Target, a YdhG-like domain-containing protein: MCQDQSMKTSIATSVDEYIAAQPEGLRPKLEQVRAAIRKAVPDAVEGIGYRMPGYKLHGKPMLYFAGFKEHYSLFAASGTFFAALEEELRGYELRKGTIHFRLDKPVPVKLIGRIAKLRAEGIAAARKKATQ

Starting minibinder, 93 residues: GLSKKERTARAVSIMKSLIDQFYTAIERGEPVGDLDFSLLNWDDLSDDTRDFIRDIEDNLKELEKLPKSSKAFAKIADRVAEDLGKAMEWVQI

The two are predicted to dock like this:
């Protein structure tokens, strides 16, 4: 992957394809992120949104993740879960709904699962309110 | 005037075009300095979206100064790609 380290596959059509195109050291990390989200929210629909892997629940955006040369990220437009998890997130680099994860540390699968569940709960609560 | 839904759709369309232009330029080894974010209506953007766009513009200027084969170029290009994805998400809110 040395020749391709600054470039991403620009046209991935599935999360499988996206992850397969990543550098070898990053692939198992992204698979753990994927697995944690799927375990936490089995009803979420996996797909590619604007060149990034992500999840929708009941047609609404839930979470996105992405891999880069020196980190990987988990993000959502709503930052509501940041407030609920402020203490657990204190050791992470945070920026505007984005959490950066270091490649030299284990994937925090439990934290990722909690984030996914909180996002799903927020989506479900908003939907229940809209249908009443 | 345009409805909020129409303003959002226009912003999404413009952002998609800019994202596609960025990836095309990277793939072809072409300059990235021609991306024109002034096409966006600044008043329709959130403060968070504006911040991402400013960061993107600054990083695009840095990319133009760097050899395309350099490690620094790769790192900053990844930062731009991440920020473009975030901006696309934020314009939809």
């Amino acid at each position: 992957m040395c020749q391709d380290q600054s470039m991403k596959t620009s046209i991935a059509t599935s999360v499988d394809e996206y992850i397969a195109a990543q550098p070898e050291g990053l692939r198992p990390k992204l698979e753990q992120v994927r697995a944690a989200i799927r375990k936490a929210v089995p009803d979420a629909v996996e797909g590619i949104g604007y060149r990034m892997p992500g999840y929708k629940l009941h047609g609404k955006p839930m979470l996105y993740f992405a891999g880069f040369k020196e980190h990987y990220s988990l993000f959502a437009a709503s930052g509501t879960f940041f407030a609920a998890l402020e203490e657990e997130l204190r050791g992470y680099e945070l920026r505007k709904g984005t959490i950066h994860f270091r490649l030299d540390k284990p994937v925090p699968v439990k934290l990722i699962g909690r984030i996914a569940k909180l996002r799903a709960e927020g989506i479900a609560a908003a939907r229940k309110k809209a249908t009443q | 005037g345009l409805s909020k839904k129409e303003r959002t759709a226009r912003a999404v369309s413009i952002m998609k075009s800019l994202i596609d232009q960025f990836y095309t330029a990277i793939e072809r080894g072409e300059p990235v300095g021609d991306l024109d974010f002034s096409l966006l209506n600044w008043d329709d953007l959130s403060d968070d979206t504006r911040d991402f766009i400013r960061d993107i513009e600054d990083n695009l200027k840095e990319l133009e100064k760097l050899p395309k084969s350099s490690k620094a170029f790769a790192k900053i290009a990844d930062r731009v790609a991440e920020d473009l994805g975030k901006a696309m998400e934020w314009v939809q809110i």

The site spanned target strands carrying Tyr64, Phe75, Thr98 and His100, bordered by loops bearing the positively charged Arg51, Arg95 and Lys96. The binder's helix 3 lay against the strands, while helices 1 and 2 reached the loops. All structures and effects of sequence changes described here were computed, not measured.

## Design 1: Y23D

Versus the starting design, Y23D was predicted to bind far worse. Tyr23, in helix 1, had rested against the target's Arg51. Aspartate could in principle pair with arginine, but the variant could not be placed reliably, so the loss of the ring's broad surface was only a possible cause.

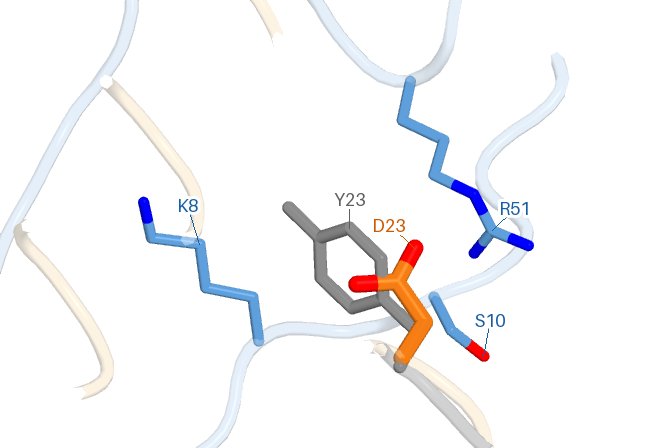
Y23D overlaid on the earlier pose near target Arg51, with the old side chain gray, the new one orange and target residues blue. The close-ups each come from a single predicted structure, whose polar contacts are dashed; the discussion ignores those that don't recur across predictions.

## Design 2: E82Q

Modeling suggested that E82Q greatly loosened binding. In helix 3, Glu82 had hydrogen-bonded to the target's His71, Ser73 and His100. Glutamine is similar in size but neutral, and it yielded no dependable pose, hinting that this network needed a carboxylate.

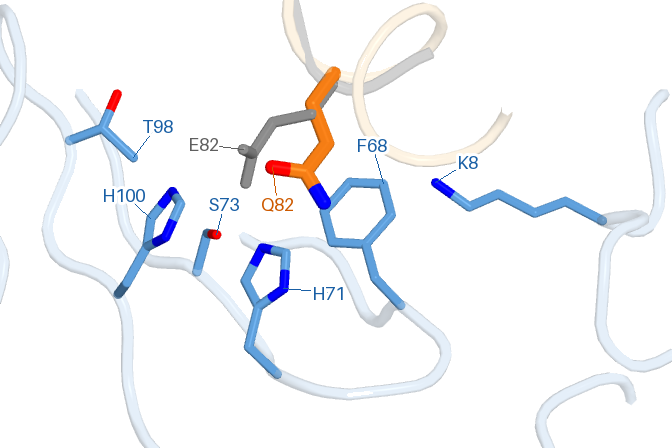
E82Q overlaid on the earlier pose, with target His71, Ser73 and His100.

## Design 3: K86Q

As a result of K86Q, predicted affinity increased. Lys86, in helix 3, had hydrogen-bonded to the target's Thr98. Glutamine kept that bond, added one to the backbone of target Lys96 and leaned on Phe75. A neutral amide probably suited this positively charged neighborhood better. This design became the current lead.

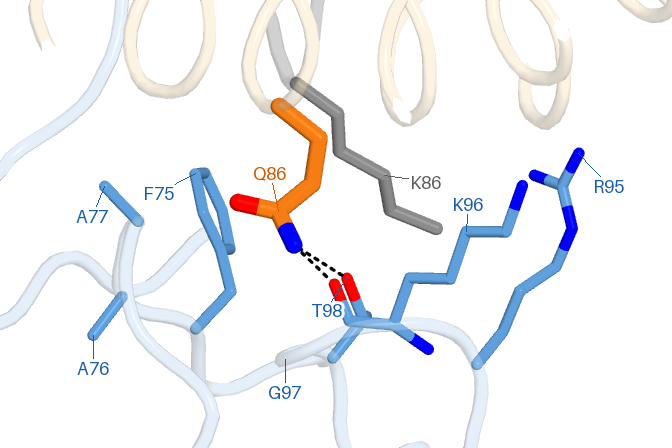
K86Q beside target Phe75, Lys96 and Thr98.

## Design 4: E82Q

E82Q was made again, now alongside Gln86, and the predicted outcome was a steep decline in binding. Glu82 had held the same three hydrogen bonds, and the amide version again had no trustworthy placement.

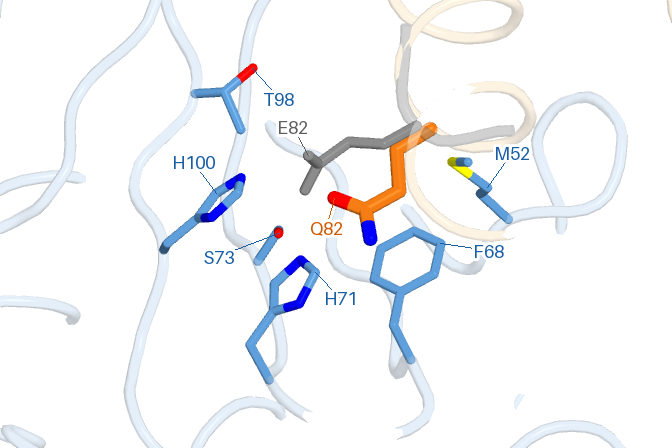
E82Q overlaid on the current lead's pose, with target Phe68, His71, Ser73 and His100.

## Design 5: Q86E

Q86E was unfavorable for predicted binding. Glutamate still reached the target's Phe75 and Thr98, but its backbone bond moved from Lys96 to Gly97, and the binder's Asp55 lost its salt bridge to target Arg95. A charge may have been costly to tuck into this spot.

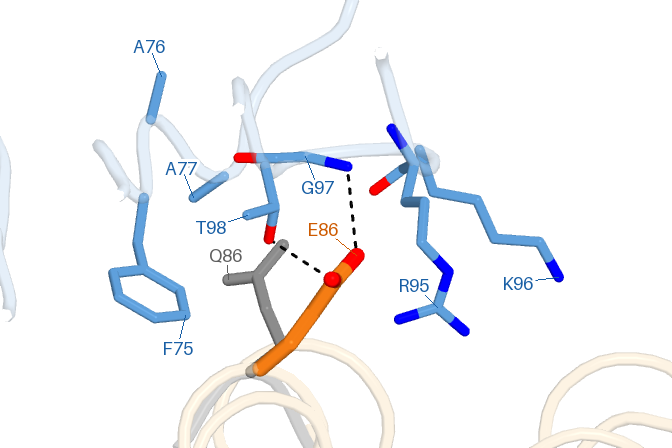
Q86E among target Phe75, Gly97 and Thr98.

## Design 6: Q86L

Binding with Q86L was expected to be far weaker than the current lead's. Leucine touched the target's Met52 and Phe75 but could not replace glutamine's hydrogen bonds. The pose shifted, and the binder's Glu82 lost its bond to target His71, suggesting that polar contacts at 86 helped align helix 3.

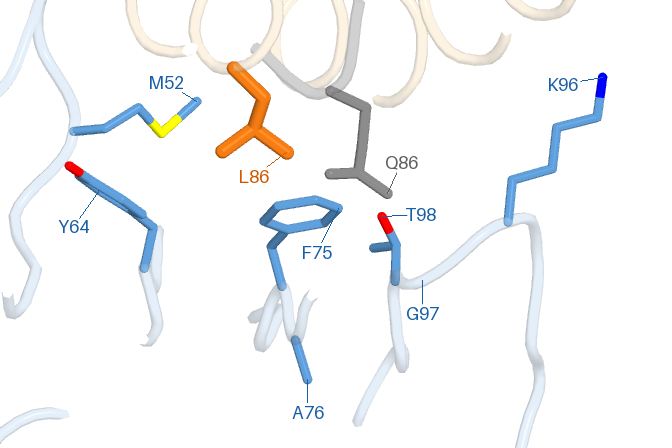
Q86L with target Met52, Phe75 and Thr98.

## Design 7: E89F

Versus the current lead, E89F was predicted to bind far better. Glu89, in helix 3, had hydrogen-bonded to the target's Tyr64. Phenylalanine gave up that bond and nestled against target Pro61, Met62, Tyr64 and Ala76, a largely nonpolar patch that apparently preferred a ring to a charge. The current lead now carried K86Q+E89F.

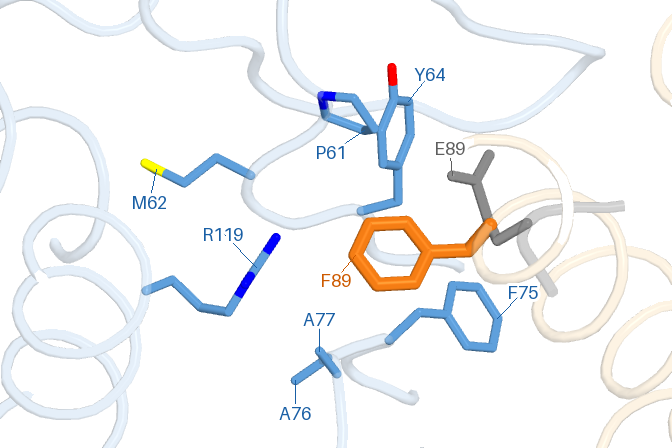
E89F beside target Pro61, Met62, Tyr64 and Ala76.

## Design 8: Q86H

The modeled complex suggested that Q86H loosened binding. Like glutamine, histidine touched the target's Phe75 and Gly97 and hydrogen-bonded to Thr98. However, the binder's Phe89 lost contact with target Met62, so the stiffer ring may have disturbed the fit one helical turn away.

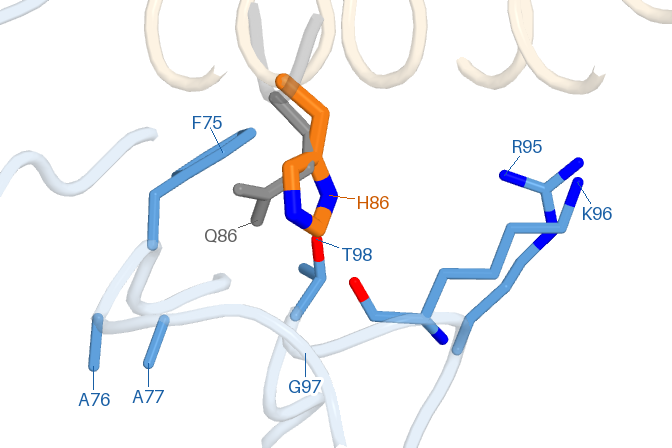
Q86H with target Phe75, Gly97 and Thr98.

## Design 9: D78N

With D78N, computed affinity decreased. Asp78, in helix 3, had sat against the target's Phe68 and hydrogen-bonded to the Lys69 backbone. Asparagine, a weaker acceptor, did neither and met target Met7 instead. New contacts between helix 1 and Met7 apparently did not compensate.

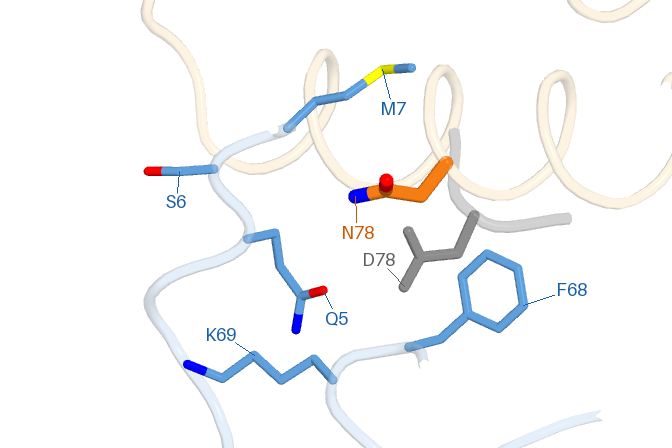
D78N near target Met7, Phe68 and Lys69.

## Design 10: D20L+D48N

Two changes were made together, D20L+D48N, and predicted binding declined sharply. In helix 1, Leu20 only grazed the target's Arg51, with which Asp20 had formed a salt bridge. In helix 2, Asn48 lost aspartate's contact with target Lys96. Both removed an acid near a positive charge, so either could have been responsible.

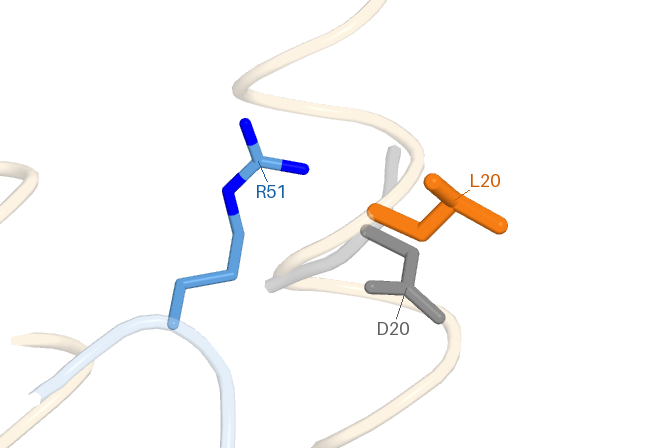
D20L beside target Arg51.

## Design 11: I19K

I19K was strongly unfavorable for modeled binding. Ile19, in helix 1, had merely brushed the target's Tyr50 and Arg51. Lysine bonded to the Tyr50 backbone and lay against Arg51, while the binder's Glu82, Gln86 and Phe89 each lost some packing. Putting like charges together may have outweighed the new bond.

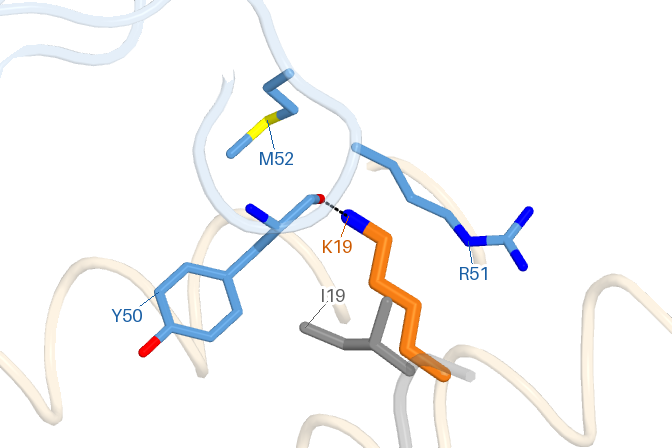
I19K near target Tyr50, Arg51 and Met52.

## Design 12: E82T

E82T was expected to bind far less well than the current lead. Threonine kept the hydrogen bond to the target's His71 but lost those to Ser73 and His100. Short and neutral, it probably could not span the group that glutamate tied together.

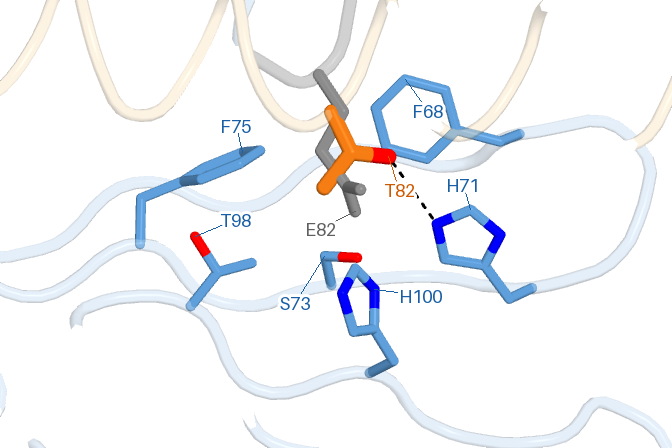
E82T with target His71, Ser73 and His100.

## Design 13: D78L

Compared with the current lead, D78L was predicted to bind far worse. Leucine touched the target's Phe68 and Met7, but the bond to the Lys69 backbone vanished and the binder shifted. As with asparagine, losing that polar anchor was a plausible cause.

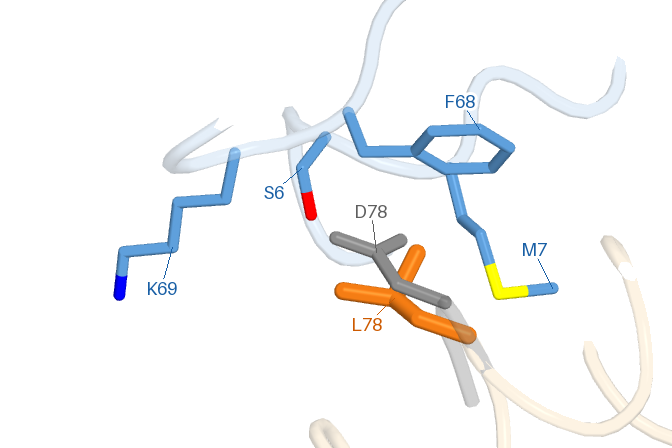
D78L beside target Met7, Phe68 and Lys69.

## Design 14: D83L+I93Y

The modeled complex indicated that D83L+I93Y weakened binding. Leu83, in helix 3, gave up a salt bridge to the target's Arg95. At the binder's tip, Tyr93 kept isoleucine's contact with target Ala77, left Pro61 and hydrogen-bonded to Arg119. The lost bridge may have mattered, but neither change was tested alone.

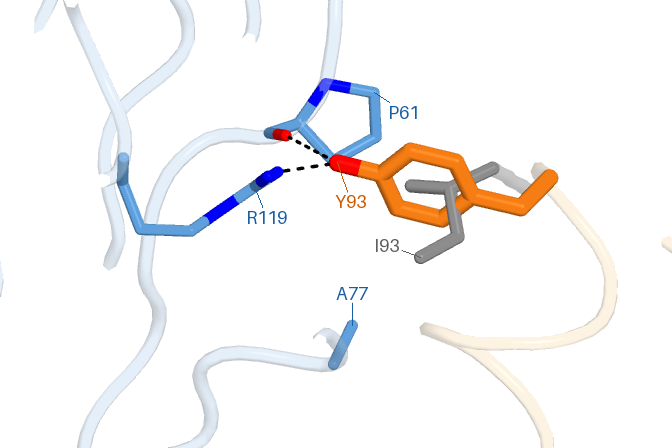
I93Y near target Pro61, Ala77 and Arg119.

## Design 15: D51A+F52I

As a result of D51A+F52I, both in helix 2, predicted affinity rose. Ala51 dropped a salt bridge to the target's Lys96, while Ile52 kept phenylalanine's contact with Lys96 but not with Arg95. The binder's Asp55 switched its salt bridge from Arg95 to Lys96. These contacts did not explain the gain, and neither change could be credited alone. Both joined the current lead.

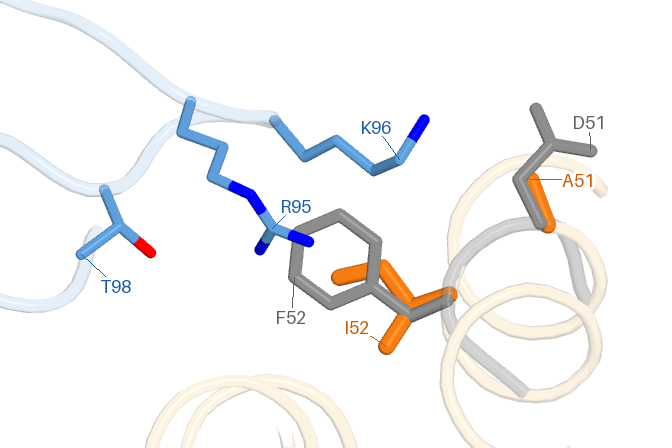
D51A+F52I with target Arg95, Lys96 and Thr98.

## Design 16: D55Y

The next change was D55Y, in helix 2, and the predicted outcome was a decline in binding. Tyrosine replaced the salt bridge to the target's Lys96 with a glancing touch on Arg95. This loop seemed to favor an opposite charge at 55 over aromatic bulk.

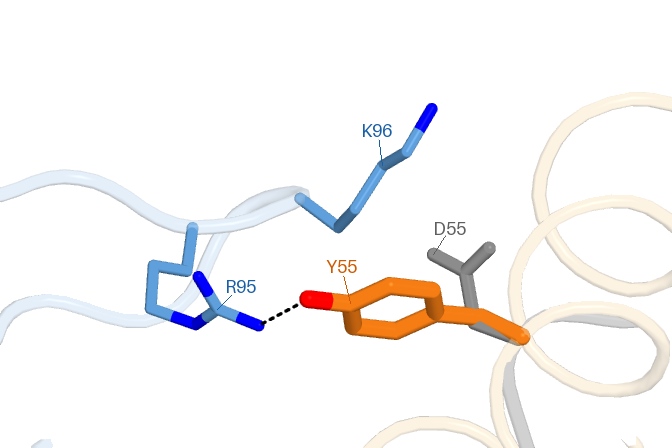
D55Y beside target Arg95 and Lys96.

## Design 17: M88L

M88L was unfavorable for computed binding. From helix 3, both side chains touched the target's Tyr50, but with leucine that ring left the binder's Val12 and Gln92 and made new contacts with Lys16, Ile19 and Asp20. Flexible methionine perhaps seated it better than branched leucine.

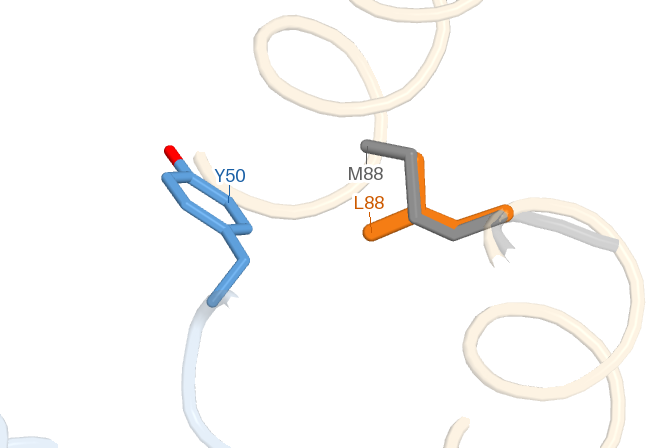
M88L next to target Tyr50.

## Design 18: G85M+F89V

Binding with G85M+F89V was expected to fall below the current lead's. In helix 3, Met85 pressed against the target's Met52 and Phe75, which glycine had hardly reached. Val89 retained only Tyr64 and Ala77 from the target patch that phenylalanine had covered. That shrinkage was a plausible cause, though the two effects could not be separated.

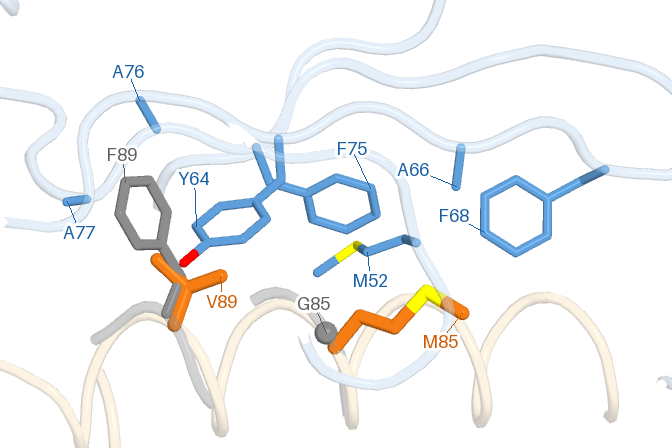
G85M+F89V among target Met52, Tyr64, Phe75 and Ala77.

## Design 19: Y23D

Versus the current lead, Y23D was predicted to bind worse. This time Asp23 could be placed, forming a salt bridge with the target's Arg51 and touching Met7, while the binder's Phe89 lost target Met62. Charge pairing apparently did not replace tyrosine's packing against the arginine.

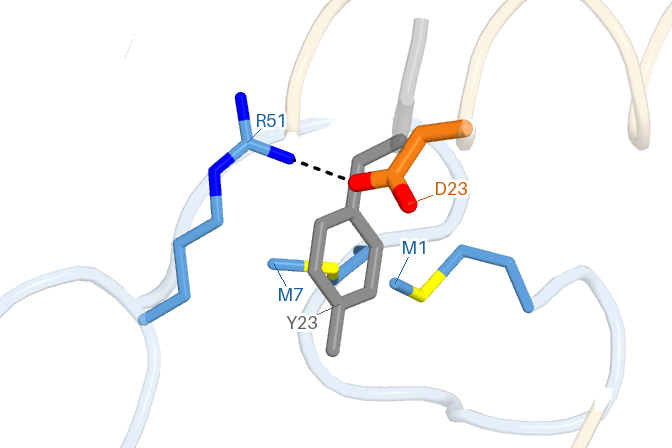
Y23D near target Met7 and Arg51.

## The overall best

Design 15, carrying D51A+F52I+K86Q+E89F, ranked highest. Its interface was modeled with confidence, and it was predicted to bind far better than the start.

Its sequence: GLSKKERTARAVSIMKSLIDQFYTAIERGEPVGDLDFSLLNWDDLSDDTRAIIRDIEDNLKELEKLPKSSKAFAKIADRVAEDLGQAMFWVQI

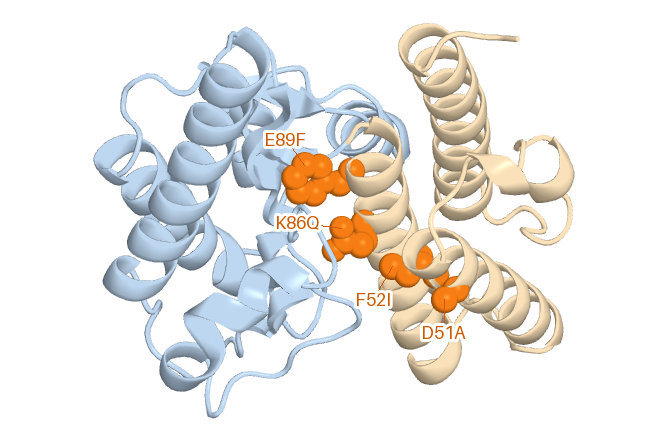
The whole final complex, with the target pale blue, the binder pale orange and side chains that differ from the start as orange spheres.

## What this target wants

The predictions put helix 3 at the heart of the interface. They favored a large nonpolar ring at 89 for the target's patch around Tyr64, glutamate at 82 for His71, Ser73 and His100, and a neutral, hydrogen-bonding glutamine at 86 for Thr98. Aspartate was preferred at 78 for the target's Lys69 backbone, and methionine at 88 for Tyr50.

Around that core, they favored the binder's Tyr23 against target Arg51, and acids facing the positive loops: Asp55 and, on the weaker evidence of paired changes, Asp20 and Asp83. Not every acid was needed, since Ala51 with Ile52 beat the original pair.

The predictions argued against lysine at 19, aspartate at 23 and leucine at the polar anchors 78 and 86. Even swapping acid for amide at 78 or 82, or the reverse at 86, weakened modeled binding.